# Nanobody changes against a GDSL-family lipolytic protein

The target was a G-D-S-L family lipolytic protein from a Bacteroidales bacterium.

Target sequence: MNKSTSFFLAVLAFFLFSPSNGQKPTYNLDIVYIGNSITQGVQLDNPDENAPPAFATKYIRTLQGVESARFLNRGKSGYTTVNFLPTPDGELSKAISAVKEFHTDNSRLLVFSIMLGTNDSAEEGPKGSPLYPEEYHFNIKAITDKLLLEFPGCKVIYQQPIWYSPTTYNRSRYLKAGLERLQSYFPELKTLVTEYALSNPGEVLMGDTTAFDYFRENYLTDLIPESGNAGTFYLHPNRKGAEVLGRFWANGIFEALSTLQ

Starting nanobody, numbered sequentially along the chain: QVQLVESGGGLVQPGGSLRLSCVASGFTYSVLQVNWFRQAPGKEREFVAGVLIVTGLTYYADSVKGRFTVSRDDAKNTVYLQMNSLKPEDTGVYYCKRFDYYTGLSLWGQGTQVTVSS

Backbone model:
């Protein structure tokens, strides 16, 4: 009797004695990844476990201050910012409906991780390509504004698109001009973040900006060699590349959120 | 076939105004977005202004913000570019661009010349 009573009191005292001073906030994250084939994880076995979003979410759970993380993969092969423009029956509307079913606990932080622009940069093929950098800016802004309106309190984080080889020519034609056009979008993301810092402070943040250079230097090991109309090209991550991209995105998200503290 | 027709260009003095029209002809599509571009001789085509039709959201290049306004008349399937306080650097051929939502093709008009000169 006395030993059981002492143990019960010790357990109760431990639960009731929670130090409030010096305790840092913890994150419980609902992360929605918006993107194209790279986000979807095309050509990967079991993309629910092996796509970049799965690896990003797994890695971010290991970071100090992240108590839990869940994800929704909204990557769509071949999709551009035009495909995601807010229309009643477009992909963004479908994503919004899926997020409302997924994000039901408002104590959790809803985060949108957006990597778009790869298909927009094509010379020919994808909807809306080739996109001028100002059109890209406008389209990303329209997508962002819709998400902020539909989900008050969410964060929107831009992930800079990764490198693809200047030989890239599948059903769609990218090549060197496409790769140059892709890079013209990068300043527009930074400009958007600066504008939102004034209009919507703390709501729209820059994520990773370093994965582009990594994949330019490591494409032989981290991107899939594919046959195309201009020879072998490198566009889609293999499993190692997906894991690496996931780590870049997780660090980008975590660092972005850390700036709000 | 759907064609985009720009009109309303001409010669104008600095400080003057012009209104450009972009009319889609042929058959009706859901027009998501209409963007205006311009090209001066020997230069690359540059973005001027645009509108997302569904929401009415407008956007402007920094060089024209406050001077140019995009508007539309959905009944006439027409988008307008009102250009005020025109400068010699606004000289060029002005094009409208839109997407065909169902085919995924980008459609360009043939252009209309705007010349701002004394």
């Amino acid at each position: 009797m006395n030993k059981s009573t002492s143990f019960f009191l010790a357990v109760l005292a431990f639960f009731l004695f929670s130090p409030s001073n010096g305790q840092k906030p913890t994150y419980n994250l609902d992360i929605v990844y918006i993107g194209n084939s790279i986000t979807q994880g095309v050509q990967l076995d079991n993309p629910d476990e092996n796509a970049p979003p799965a690896f990003a979410t797994k890695y971010i759970r290991t970071l100090q201050g992240v108590e839990s993380a869940r994800f929704l993969n909204r990557g769509k092969s071949g999709y551009t910012t035009v495909n995601f423009l807010p229309t009643p029956d477009g992909e963004l509307s479908k994503a919004i409906s899926a997020v409302k079913e997924f994000h039901t606990d408002n104590s959790r932080l809803l985060v949108f991780s957006i990597m778009l622009g790869t298909n927009d940069s094509a010379e020919e093929g994808p909807k809306g390509s080739p996109l001028y950098p100002e059109e890209y800016h406008f389209n990303i802004k329209a997508i962002t504004d819709k998400l902020l309106l539909e989900f008050p309190g969410c964060k929107v984080i831009y992930q800079q698109p990764i490198w693809y080889s200047p030989t890239t020519y599948n059903r769609s034609r990218y090549l060197k001009a496409g790769l140059e056009r892709l890079q013209s979008y990068f300043p527009e993301l930074k400009t958007l973040v600066t504008e939102y810092a004034l209009s919507n402070p703390g709501e729209v943040l820059m994520g990773d900006t370093t994965a582009f250079d990594y994949f330019r230097e490591n494409y032989l090991t981290d991107l899939i060699p594919e046959s195309g109309n201009a020879g072998t090209f490198y566009l889609h991550p293999n499993r190692k590349g997906a894991e690496v991209l996931g780590r870049f995105w997780a660090n980008g998200i975590f660092e972005a959120l850390s700036t709000l503290q | 076939q759907v064609q985009l027709v720009e009109s309303g260009g001409g010669l104008v003095q600095p400080g003057g105004s012009l209104r450009l029209s972009c009319v889609a002809s042929g058959f009706t599509y859901s027009v998501l977005q209409v963007n205006w571009f311009r090209q001066a001789p020997g230069k690359e085509r540059e973005f001027v202004a645009g509108v997302l039709i569904v929401t009415g959201l407008t956007y402007y290049a920094d060089s024209v913000k406050g001077r140019f306004t995009v508007s539309r008349d959905d009944a006439k399937n027409t988008v307008y570019l009102q250009m005020n306080s025109l400068k010699p650097e606004d000289t060029g051929v002005y094009y409208c661009k839109r997407f065909d939502y169902y085919t995924g093709l980008s459609l360009w008009g043939q252009g209309t010349q705007v010349t701002v000169s004394s």

Every structure and every effect on binding described here was predicted by computer rather than measured.

## L52I

The first candidate changed the binder's L52, in CDR2, which rested against L85 and P86 in a target loop. Predicted binding was stronger, and L52I became the running best. Isoleucine kept the L85 contact and gave up P86. Its branching near the backbone may have suited the site, but the contacts alone did not explain the gain.

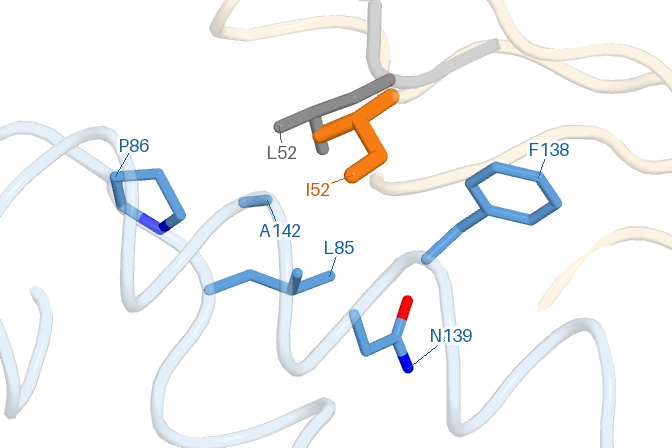
L52I is shown with target L85, P86, F138, N139 and A142, with the old side chain gray, the new one orange and the target's residues blue. These views use one predicted model apiece and draw its polar contacts as dashes; some don't hold up in repeat predictions, and the text doesn't count them.

## Y59F

Also in CDR2, the binder's Y59 lay against F138 on a target helix. Removing its hydroxyl had a negative predicted effect, and tyrosine stayed. The ring still met F138, and binder L32 picked up a contact with target L85, but binder K97 lost its hydrogen bond to the backbone of target P130. That distant loss suggested a subtle shift in how the nanobody sat.

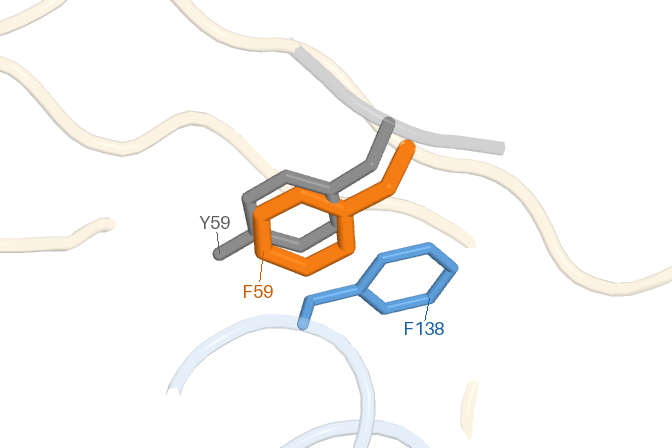
Y59F is shown beside target F138.

## I52F

This candidate put an aromatic ring in place of the binder's I52, which touched target L85. The change was expected to hurt and was dropped. Phenylalanine reached both L85 and A142 on the target, while the binder's nearby V54 came away from target T87. The larger side chain probably gained its extra contact by disturbing the fit of CDR2.

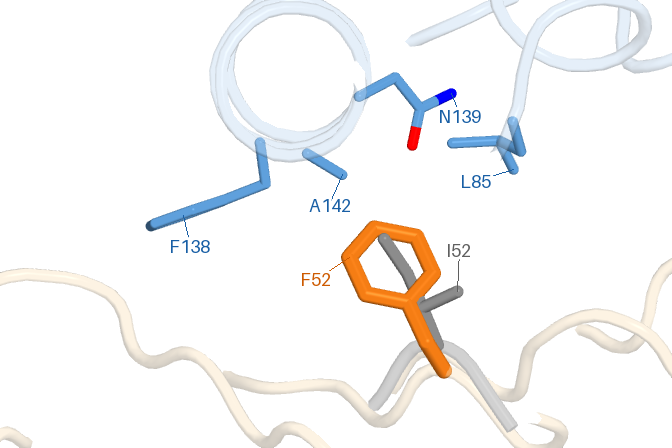
I52F is shown among target L85, F138, N139 and A142.

## G104L

In CDR3, the binder's G104 only grazed target P126, K127 and G128. With leucine there, the predicted effect was positive, and G104L joined L52I in the running best.

The new side chain settled against target V82, N83 and K127, plausibly covering surface that glycine had left open. Elsewhere, binder L32 gained contact with target L85, and binder Y101 traded a backbone hydrogen bond to K127 for packing against T87. Some of the benefit may have come from this rearrangement.

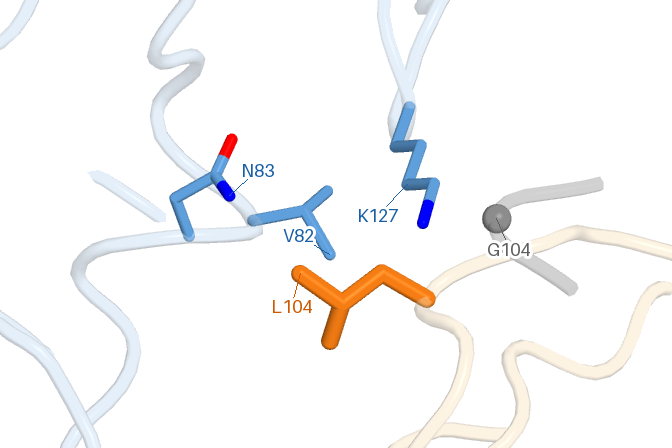
G104L is shown with target V82, N83 and K127, with the old binder laid onto the new pose.

## Y101A

The binder's Y101, in CDR3, now leaned on target T87 and hydrogen-bonded to D89. Trimming it to alanine gave weaker predicted binding, so the running best was unchanged. Alanine made no stable contact with the target, and binder L104 lost touch with V82. A methyl group was probably too short to support CDR3 against this target loop.

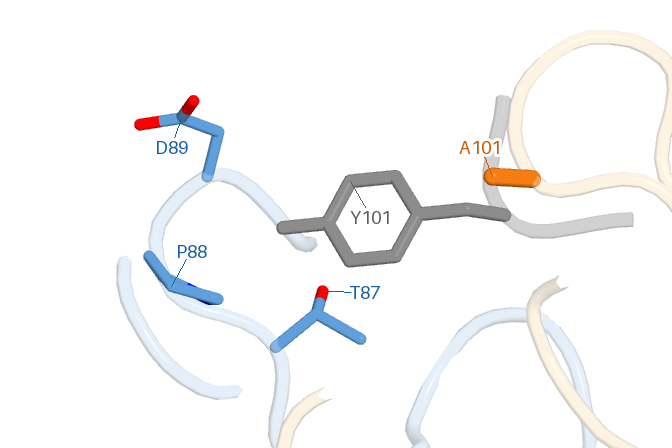
Y101A is shown with target T87, P88 and D89.

## L32S

The next candidate placed serine at the binder's L32, a CDR1 residue that packed against target L85. It was expected to hurt badly and was discarded. Serine scarcely reached target V82 and L85. Both are nonpolar, so a short polar side chain likely left them poorly covered while offering a hydroxyl that their side chains could not use.

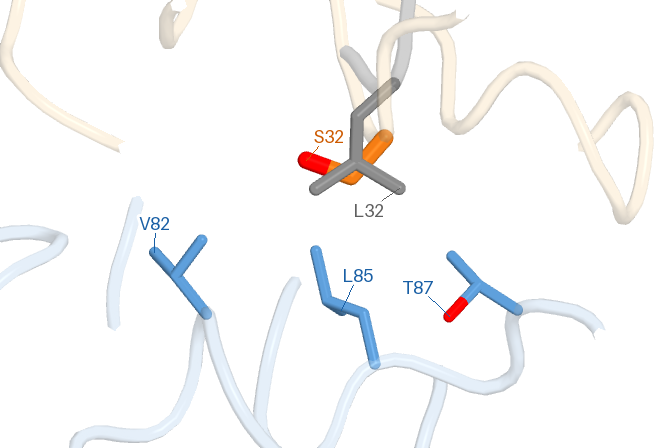
L32S is shown with target V82, L85 and T87.

## T103N

The binder's T103, in CDR3, made only glancing contact with target K127. The predicted effect of asparagine was negative, and threonine was retained. The new residue was just as peripheral, but neighboring L104 lost its contact with target V82. The cost may therefore have been indirect, arising from the shape of CDR3.

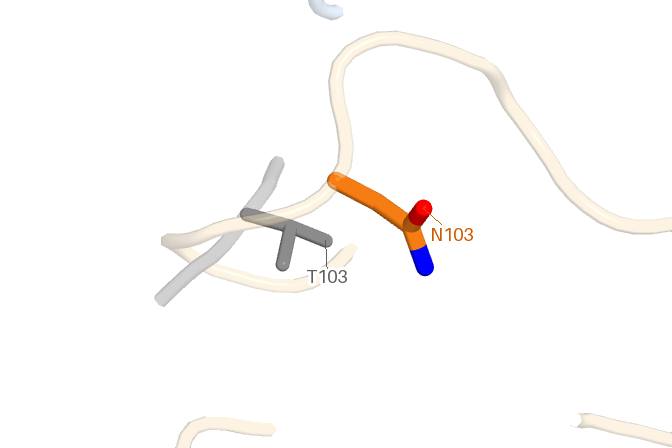
T103N is shown alone, with no target residue close enough to be drawn.

## V54T/L105D

Two binder residues changed together: V54 in CDR2, which sat against target T87, and L105 in CDR3, which merely brushed K127. The pair was expected to help, and both changes entered the running best.

Threonine, similar in shape to valine, preserved the T87 packing and added a hydrogen bond to the backbone of target P86. Aspartate formed a salt bridge with target K127, supplying a complementary charge that leucine lacked. Either could account for the gain, and neither was tested alone.

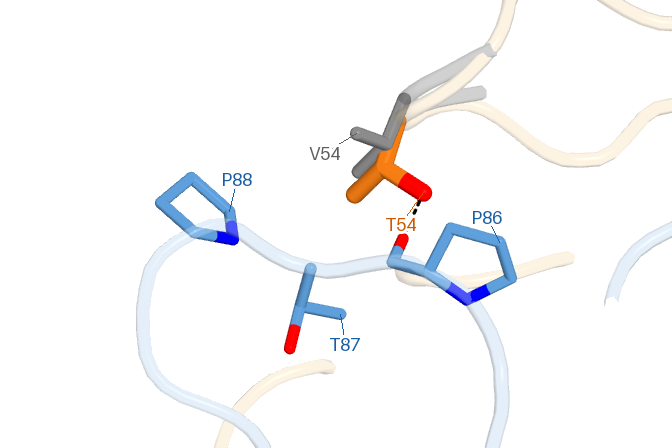
V54T, one of the two changes, is shown with target P86, T87 and P88.

## D100N/Y101L

In the binder's CDR3, D100 had no persistent target contact, whereas Y101 touched T87 and P88 and hydrogen-bonded to D89. Predicted binding was about the same after replacing both, and the running best stood.

Asparagine likewise found no steady partner. Leucine kept only T87, and binder N35 gained packing against target E135. Set beside Y101A, this suggested that some bulk at 101 mattered more than the D89 bond, although D100N could have masked a loss.

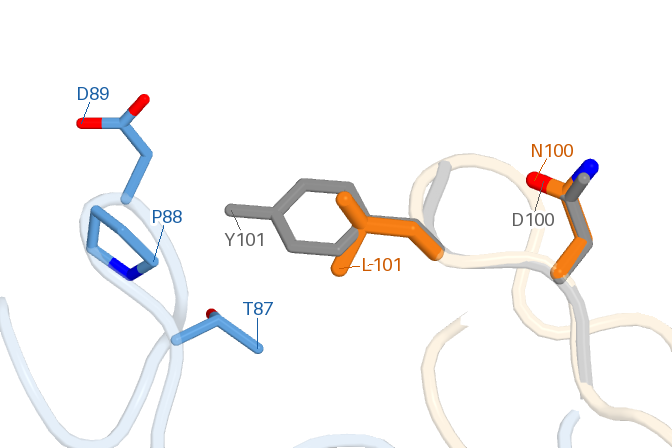
D100N/Y101L is shown with target T87, P88 and D89.

## F99T

The binder's F99, in CDR3, lay against target V82, G128 and L131. Substituting the much smaller threonine had an essentially neutral predicted effect, and it was not adopted. Threonine hardly reached V82. Binder T103 gained a backbone hydrogen bond to target K127, while binder K97 lost its bond to the P130 backbone. The contacts left it unclear why losing the ring cost so little.

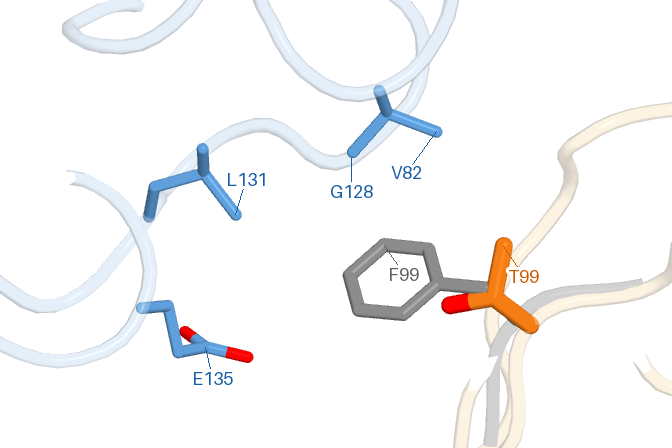
F99T is shown with target V82, G128, L131 and E135.

## T55I

Back in CDR2, the binder's T55 touched target P86. Isoleucine was expected neither to help nor to hurt, so threonine remained. The P86 contact persisted and nothing new appeared, suggesting that either branched side chain could cover the proline and that extra hydrophobicity bought little.

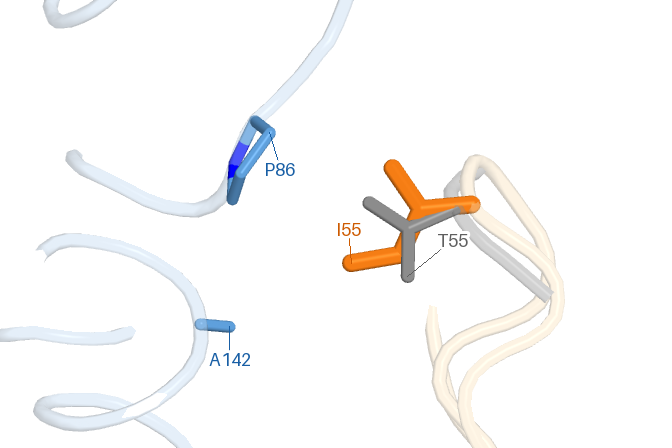
T55I is shown with target P86 and A142.

## F99W/Y101F

This candidate enlarged the binder's F99, which met target V82, G128 and L131, and removed the hydroxyl from Y101, which engaged T87, P88 and D89. Predicted binding was much weaker, and both changes were set aside.

Tryptophan kept the old contacts and added target S129, phenylalanine held only T87, and binder L104 slipped off V82. Since Y101L had shed the same contacts in a neutral candidate, crowding by tryptophan was a plausible cause, but the two changes were not separated.

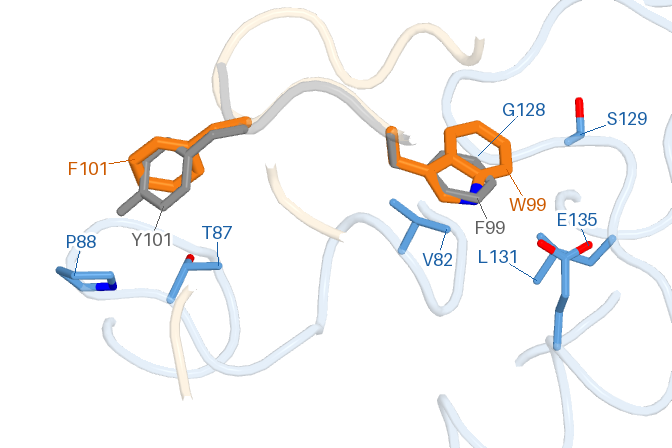
F99W/Y101F is shown with target V82, T87, P88, G128, S129, L131 and E135.

## L32P

Here proline replaced the binder's L32, the CDR1 partner of target L85. The predicted effect was strongly negative, and leucine stayed.

Proline touched target L85 and T87. Binder Q33 also reached L85, L57 reached K141, and L104 made a backbone-to-backbone hydrogen bond with G128. However, binder Y101 lost both its T87 packing and its D89 bond. As with serine, leucine's nonpolar reach was probably missed, and proline's rigid backbone may also have distorted CDR1.

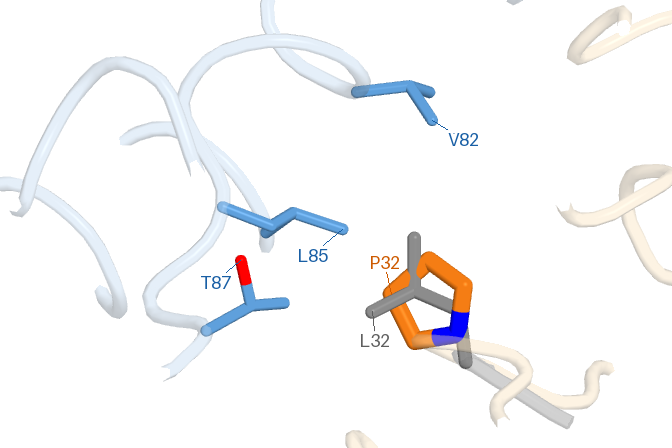
L32P is shown with target V82, L85 and T87.

## I52P/Y59T

By this point the binder's I52 only skimmed target L85, F138 and A142, while Y59 still rested on F138. Changing both CDR2 residues was expected to hurt severely, and the candidate was rejected. No reliable binding arrangement emerged, so its contacts could not be read. Proline may have disrupted the CDR2 backbone, or threonine may have left F138 uncovered.

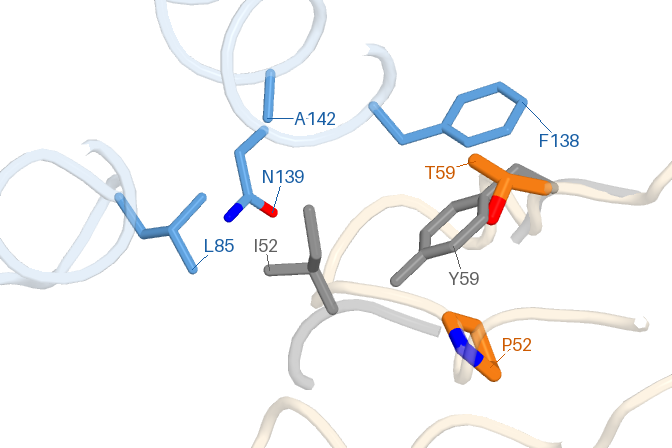
I52P/Y59T is shown laid onto the earlier design's pose, with target L85, F138, N139 and A142.

## L52I/V54T/G104L/L105D

The best design overall carried these four changes. Its predicted binding was much stronger than that of the starting nanobody, and its interface was modelled with confidence.

Final sequence: QVQLVESGGGLVQPGGSLRLSCVASGFTYSVLQVNWFRQAPGKEREFVAGVIITTGLTYYADSVKGRFTVSRDDAKNTVYLQMNSLKPEDTGVYYCKRFDYYTLDSLWGQGTQVTVSS

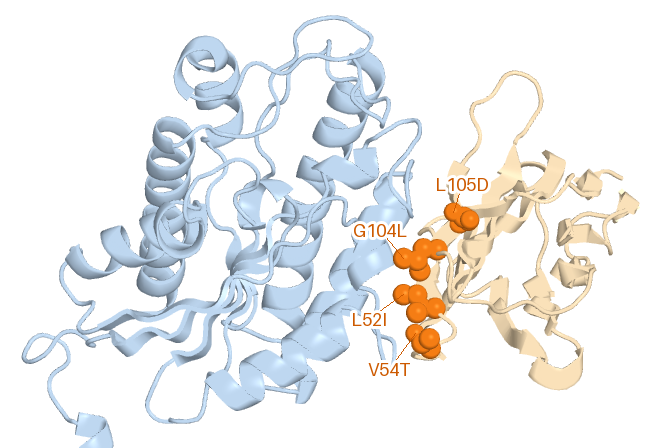
The final complex is shown with the target pale blue, the binder pale orange and the side chains that differ from the start as orange spheres.

## What this target wants from a binder

The predictions favored nonpolar cover around target V82 and L85, with leucine at binder positions 32 and 104 and isoleucine at 52. They also favored tyrosine at 59 against F138 and a sizeable side chain at 101 against T87. As a pair, T54 bonding to the P86 backbone and D105 pairing with K127 were expected to help. Position 55 tolerated isoleucine, and 99 tolerated threonine.

The modelled interface also rested on binder residues that were never varied: Q33 bonding to target N139, N35 and K97 engaging E135, L57 against A142, and the framework aromatics F37, F47 and W108 against the stretch from Y132 to F138.

The predictions argued against serine or proline at 32, phenylalanine at 52 or 59, alanine at 101, asparagine at 103, and the combinations F99W/Y101F and I52P/Y59T. Added contacts were not enough on their own, since several candidates gained some while losing others and had weaker predicted binding.